How does a binder grip a surface where greasy and charged side chains sit side by side? This site on a Bacteroidota transcription-repair coupling factor combines a helical stretch bearing leucine, valine, glutamate and lysine with largely nonpolar residues on nearby strands. A partner has to cover the hydrocarbon while leaving the polar groups either water or something else to bond with.

The target sequence is: MLKTKRRDFIALAGAVIGSAVLVNPLDALAMINPGEKKYVHQVYFWLKSPGNEADKTKLTEGLRTLASIKLIQQIHIGLPAKTERPVIDRSYALSLLLIFNNQKDQEAYQTHPTHLEFVKKYSALWERVQIYDSEDV

The starting binder, a nanobody of 119 residues, is: QVKLQESGGGLVQPGESLTLSCAVSVRLSNRFIVGWYRQAPGKQREMVASIIGPTTTEYLDSVKGRFTVSRDNTKNTVKLQMNSLKPEDTAIYYCNAFEVRDYSHPDYWGQGTQVTVSS

Here is the predicted structure of the unmutated complex.
Amino acid sequence: MLKTKRRDFIALAGAVIGSAVLVNPLDALAMINPGEKKYVHQVYFWLKSPGNEADKTKLTEGLRTLASIKLIQQIHIGLPAKTERPVIDRSYALSLLLIFNNQKDQEAYQTHPTHLEFVKKYSALWERVQIYDSEDV
Amino acid sequence: QVKLQESGGGLVQPGESLTLSCAVSVRLSNRFIVGWYRQAPGKQREMVASIIGPTTTEYLDSVKGRFTVSRDNTKNTVKLQMNSLKPEDTAIYYCNAFEVRDYSHPDYWGQGTQVTVSS
């Protein structure tokens, strides 16, 4: 009973139903605490000098320093894959994917000293950034 | 349009102290890196002291133990306490604020204040 329209439960009459329903505590069970929603932070970087391999290497080095931030549950640093279809945007130089346990941790990442220092040290390399933030359904 | 205004520079004798102050025209949030740079004649500008976010500090090795950087968010000021000053500390000192919003990064500089330690 992950998600159910049966939340319309009958008014309590003083009986206790121990299985899964709090109303009785009846629906308490059906509302068994969902885990916190994960947050995904995706960033795509376009370099000021797109053909400059040294700059790409330098930005990659900088992105790897973010891995020390304990708030981050998963990190992926990537290049555009070799796939070519009309809906695929391959124009970026590097991608970053971060997964956080919750919104609070993602917000704390924004002001984390390692993140601030990363931006200060490496931001001269990129001209454009695109961000997509999403949370669990 | 963030404006930074330094004060407190001047001429001092070796071993004396100065306090530099930087007034910032906007509220300093935790996404700022603020601090002090200096430039001596004929040399490149170098970081002297910075505060990263609310509490993390970094110092140039040659000033560690003598200089202390601080920020007062209620007064929107950044201060540099400079103790045991040496002739080598003679330079123009600049306040800097670097605002991080995600991956956007406006960077602001003051006009500088001269510190001269007589030799």

Residues are numbered sequentially along each chain, without an antibody numbering scheme. All structures and binding effects here are computed, and none has been tested by experiment. Each variant is made from the current lead, the best design so far, which at first is the starting nanobody.

Binder Phe32, in CDR1, only grazes target Leu116. Does the F32I variant bind more tightly or more loosely than the current lead? More loosely, by prediction. Ile32 makes no lasting contact with the target. So little contact is lost that the ring may matter more for shaping its own loop.

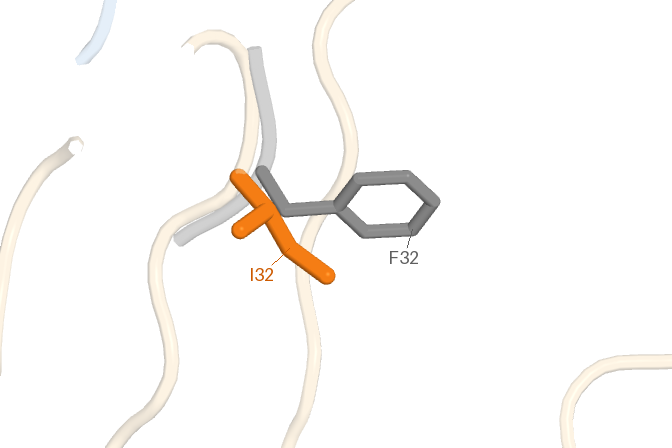
Close-up of F32I, with the old side chain gray and the new one orange; target residues, blue in these close-ups, are too distant to be drawn here. Dashes in these pictures mark polar contacts in a single prediction; the discussion ignores those that don't recur across predictions.

Binder Arg101, in CDR3, has no stable contact with the target. What is the verdict on R101D? It is predicted to be detrimental. The variant cannot be placed on the target with confidence, so contacts offer no explanation, though reversing the charge beside binder Asp102 could unsettle the loop.

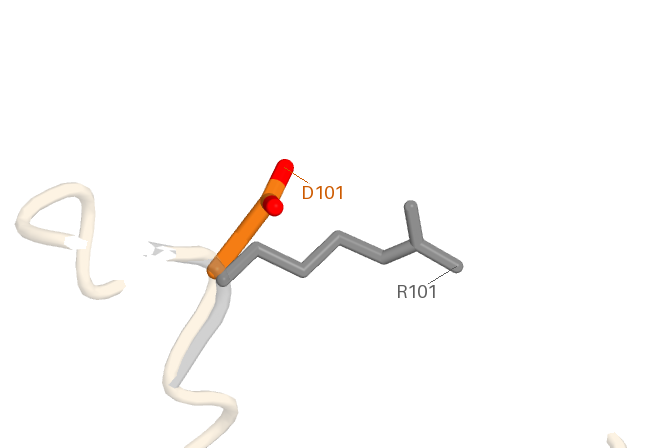
Close-up of R101D, with no target residue near enough to draw.

Binder Ile33, in CDR1, rests against target Leu116 and Lys120. How does predicted affinity change with I33Q? It falls sharply, and no reliable binding arrangement emerges. A polar amide is probably a poor substitute for hydrocarbon against a leucine and the nonpolar stem of a lysine.

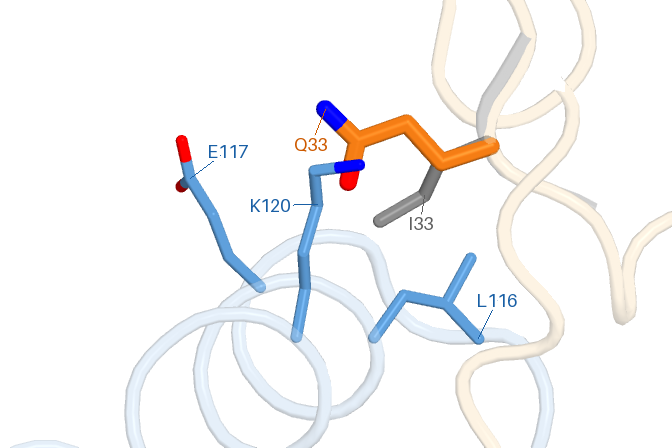
I33Q laid onto the earlier design's pose, with target Leu116, Glu117 and Lys120.

In the binder's CDR2, Ile52 lies against target Pro113, Leu116 and Glu117, while Glu58 sits near the like charge of that same Glu117. Do I52V and E58L together disrupt or promote association? They are predicted to disrupt it severely. The model is unsure where this variant sits, and this comparison alone cannot assign the loss to either mutation.

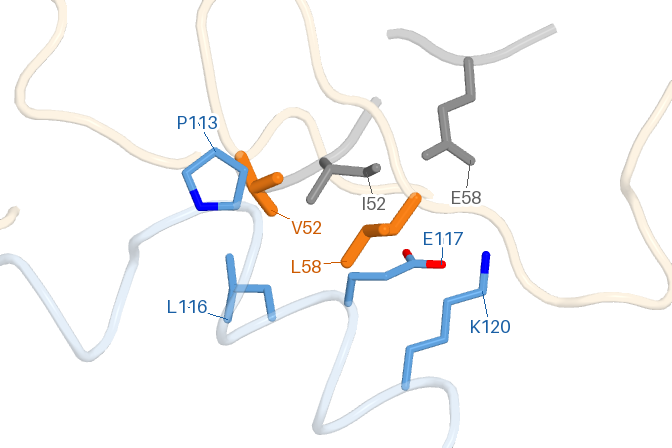
I52V and E58L, with target Pro113, Leu116, Glu117 and Lys120.

Binder Phe32 makes only glancing contact with target Leu116. Is binding tighter or looser with F32L? It is computed to be looser. Leu32, like isoleucine before it, has no steady hold on the target, which suggests that being nonpolar is not enough here and that the ring's size or flatness counts.

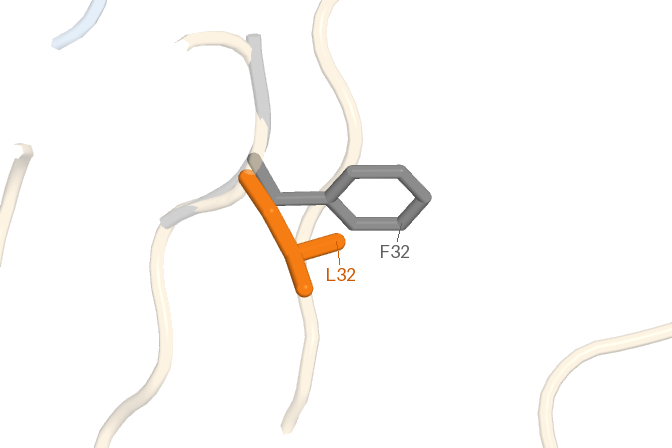
Close-up of F32L, with no target residue within drawing range.

Binder Tyr103, in CDR3, nestles among target Val43, Phe45, His115, Phe118, Trp126, Val129 and Ile131. It also hydrogen-bonds to target His41 and Tyr109, and has a backbone hydrogen bond to Trp126. What is the verdict on Y103P? It is strongly detrimental in the prediction, and the binder's placement becomes uncertain. Proline lacks the aromatic ring, the hydroxyl and the backbone NH, and it restricts the loop, so it probably sacrifices several interactions at once.

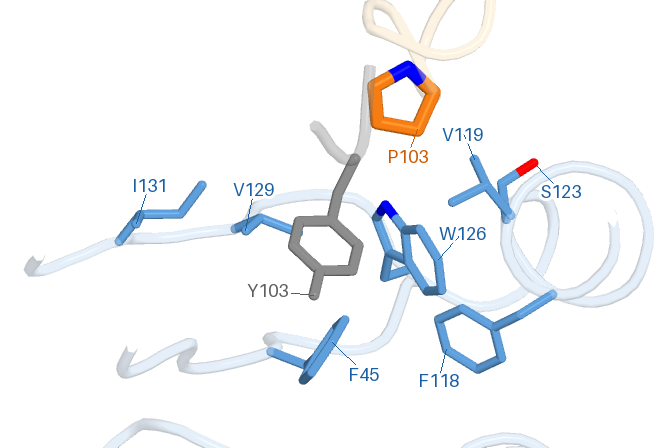
Y103P laid onto the earlier design's pose, with target residues including Phe45, Phe118, Trp126 and Val129.

Binder Phe32 brushes target Leu116, and binder Tyr103 fills the pocket around target Phe45 and Trp126. What happens to predicted affinity with F32W and Y103Q together? It drops steeply, leaving no dependable model of the complex. Glutamine can form hydrogen bonds but is unlikely to fill the pocket as a ring does. The bulkier Trp32 may also contribute.

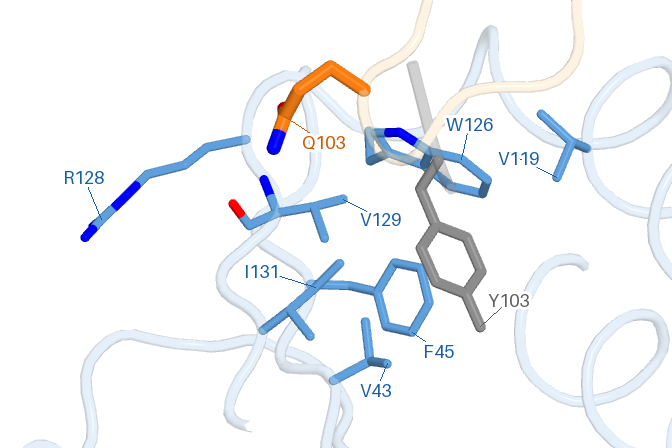
Y103Q laid onto the earlier design's pose, with target residues including Val43, Phe45, Trp126 and Ile131.

Binder Ile52 touches target Pro113, Leu116 and Glu117. Does I52V alone disrupt or promote association? It is predicted to promote it greatly, and this variant becomes the current lead. Val52 keeps the same partners with a smaller side chain. Binder Ile33 gains contact with target Glu117, while binder Asp102 loses target Ile131, and binder Tyr103 loses target Val43 and its hydrogen bond to His41. The binder may settle differently against the helix, but these contacts do not explain so large a gain. The result also points to E58L as the harmful mutation in the earlier pair, at least alongside Val52.

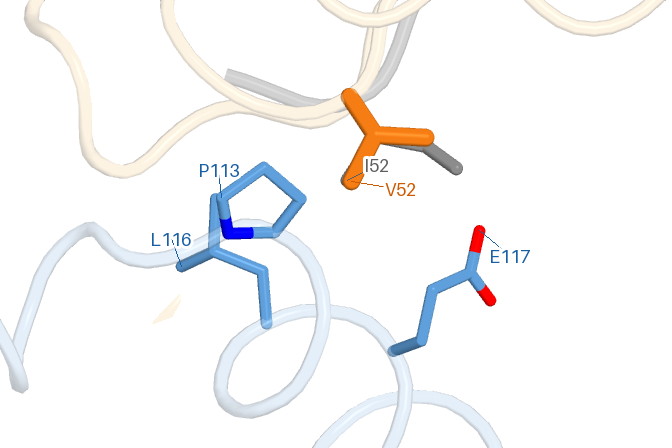
I52V, with target Pro113, Leu116 and Glu117.

Binder Phe32 still skims target Leu116, and binder Glu58 remains near target Glu117. Does the variant with F32H and E58I bind more tightly or more loosely? Far more loosely, by prediction, and with no trustworthy placement. The two effects cannot be separated, but again a nonpolar residue at position 58 accompanies a large loss. The glutamate may have a role that outweighs the apparent repulsion.

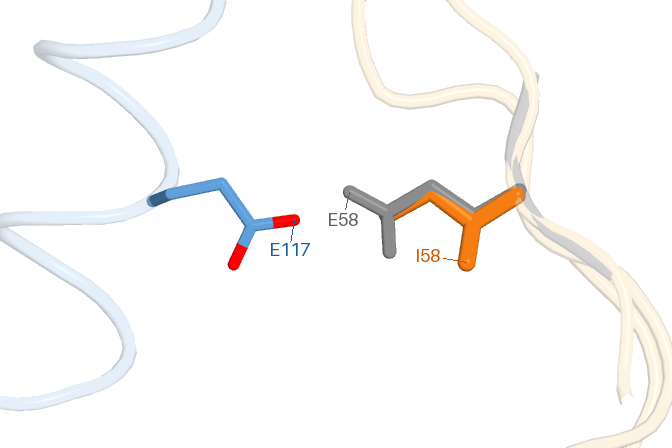
E58I laid onto the earlier design's pose, with target Glu117.

Binder Arg31, in CDR1, lightly touches target Gln110, Thr111 and Leu116. What is the verdict on R31L? It is predicted to be highly detrimental. Leu31 does settle against target Gln110 and Thr111, but binder Ile33 loses its contact with target Glu117. This polar edge plausibly suits a flexible, charged side chain better than a greasy one.

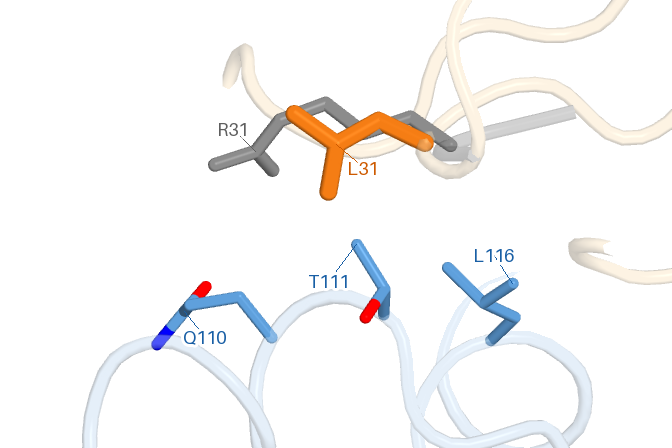
R31L, with target Gln110, Thr111 and Leu116.

Binder Gly53, in CDR2, just reaches target Leu116, and binder Val100, in CDR3, leans on target Leu116 and Val119. How does predicted affinity respond to G53E with V100G? It falls a long way, and the bound arrangement is uncertain. Glutamate may crowd a charge against the leucine, while glycine removes nonpolar cover and may slacken CDR3. Either could be responsible.

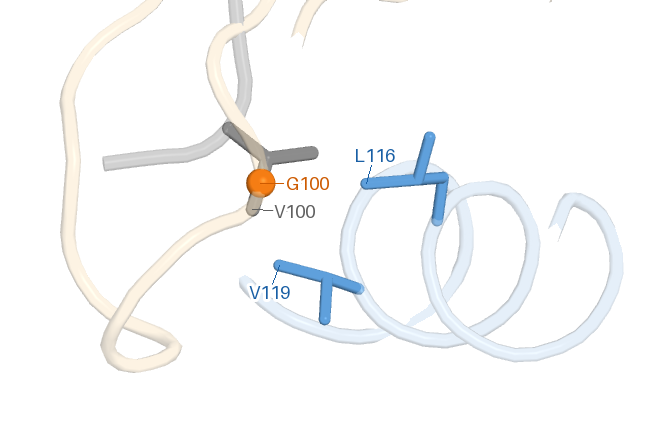
V100G, with target Leu116 and Val119.

Binder Thr56, in CDR2, meets target Pro113, while binder Val100 covers target Leu116 and Val119. Do T56Y and V100F disrupt or promote association? Modelled association is badly disrupted. Both rings keep the old partners, and Phe100 adds target His115. However, binder Val52 loses target Leu116, and binder His105 loses its packing against target Ser123. One or both larger side chains may prop the surfaces apart.

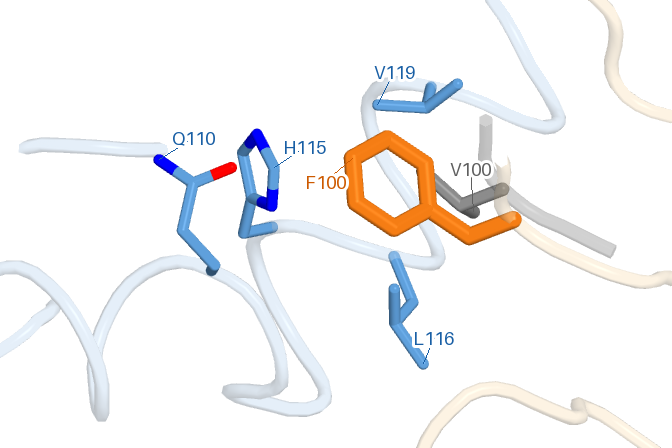
V100F, with target Gln110, His115, Leu116 and Val119.

In the current lead, His105 of CDR3 lies against target Val119 and Ser123. Does H105G make binding tighter or looser? Tighter, by prediction, so this variant becomes the current lead. Gly105 has no persistent target contact, but binder Tyr103 regains its hydrogen bond to target His41 and packs against both His41 and Val43. A small, flexible residue nearby may let the tyrosine seat more fully.

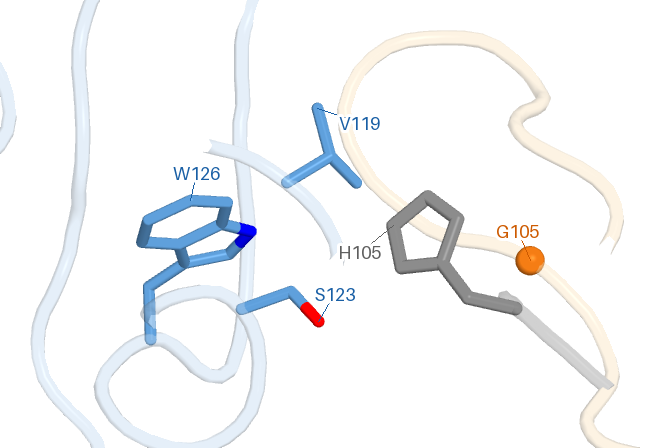
H105G, with target Val119, Ser123 and Trp126.

Binder Val52 contacts target Pro113, Leu116 and Glu117, whereas binder Pro106, in CDR3, has no regular partner on the target. What is the verdict on V52I with P106S? The pair is predicted to be beneficial, and both mutations join H105G in the current lead. The restored Ile52 keeps the same partners and Ser106 makes no steady contact, but binder Asp102 gains a backbone hydrogen bond to target His115. Removing proline may let CDR3 adjust, although neither mutation is isolated here. Since valine was favored earlier, the better residue at position 52 may depend on the rest of the binder.

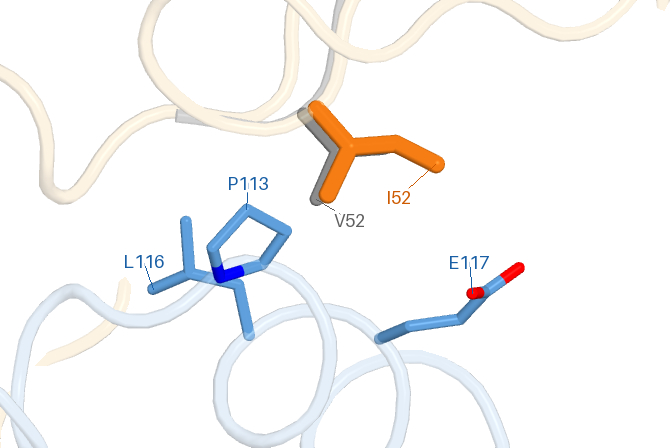
V52I, with target Pro113, Leu116 and Glu117.

With CDR3 altered, binder Phe32 still only grazes target Leu116. What does F32I do to predicted affinity now? It lowers it, and Ile32 again lacks a lasting target contact. The same result in two backgrounds supports a structural role for the ring, though the interface contacts do not reveal one.

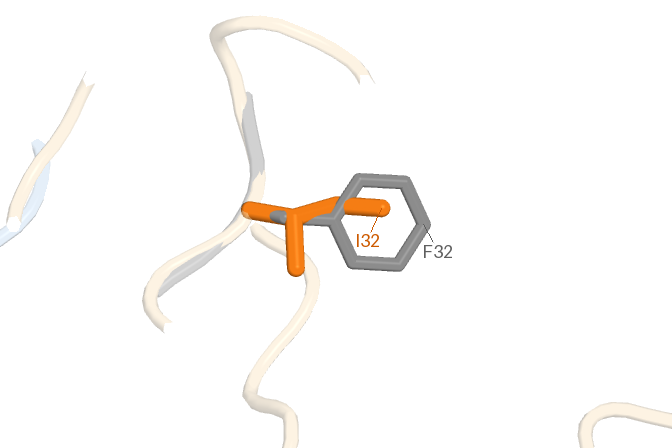
Close-up of F32I, with no target residue close enough to appear.

Binder Ile33 rests on target Leu116 and Lys120, and binder Tyr103 occupies its pocket with hydrogen bonds to target His41 and Tyr109. Do I33M and Y103L disrupt or promote association? They are expected to disrupt it severely. Met33 keeps its partners and adds target Glu117. Leu103 retains target Val43, Phe45, Trp126 and Val129, along with the backbone hydrogen bond, but loses His41, Tyr109, His115, Phe118 and Ile131. Binder Asp102 also loses target His115 and Ile131. A partly filled pocket without the hydroxyl's bonds is a likely cause, though methionine may share the blame.

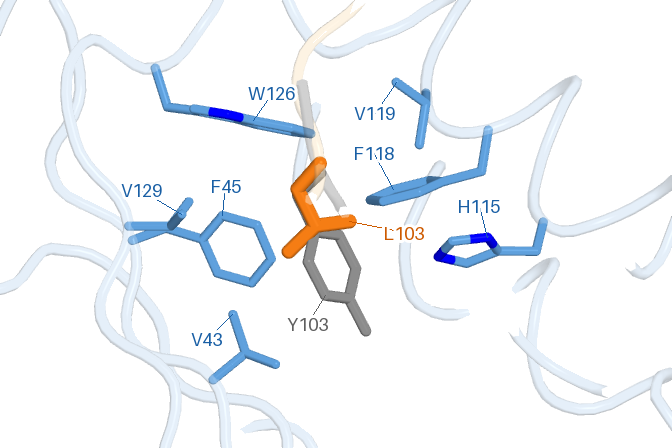
Y103L, with target residues including Val43, Phe45, Trp126 and Val129.

The best design overall carries H105G and P106S, with position 52 back at its original isoleucine. It is predicted to bind far better than the starting nanobody. Its interface is modelled with confidence and includes a salt bridge between binder Asp107 and target Lys120.

Its sequence is: QVKLQESGGGLVQPGESLTLSCAVSVRLSNRFIVGWYRQAPGKQREMVASIIGPTTTEYLDSVKGRFTVSRDNTKNTVKLQMNSLKPEDTAIYYCNAFEVRDYSGSDYWGQGTQVTVSS

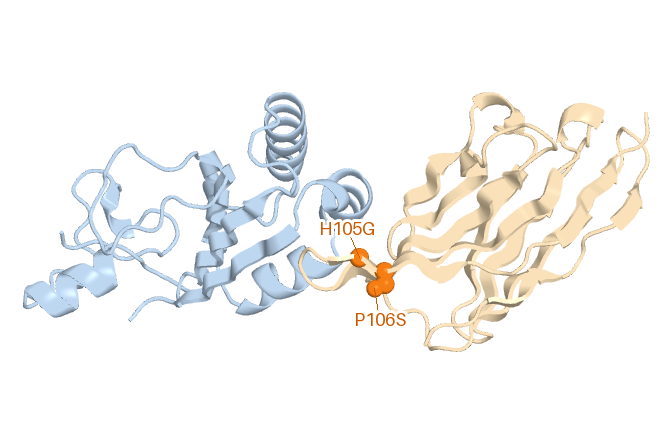
The whole final complex, with the target pale blue, the binder pale orange and the side chains that differ from the start as orange spheres.

For this target, the predictions favor a tyrosine at binder position 103, with its ring in the pocket around target Phe45, Phe118 and Trp126 and its hydroxyl available to His41 and Tyr109. They favor small residues nearby, Gly105 and Ser106, which probably help CDR3 fit. Along the target helix they favor moderate nonpolar cover from binder Ile33, Val100 and isoleucine or valine at 52, all gathered around target Leu116. Binder Phe98 covers target Val119 and Lys120, and binder Tyr37, Asn96 and Asp107 give that lysine polar partners, although none of these four is varied.

The predictions also favor keeping binder Arg31, Phe32, Glu58 and Arg101, even though their contacts look marginal, absent or unfavorable. They argue against replacing Tyr103 with a nonaromatic residue, putting a polar amide at 33, or making 31 or 58 greasy. With less certainty, because the mutations come in pairs, they also discourage a charge at 53, a large ring at 56 or 100, and removal of the side chain at 100.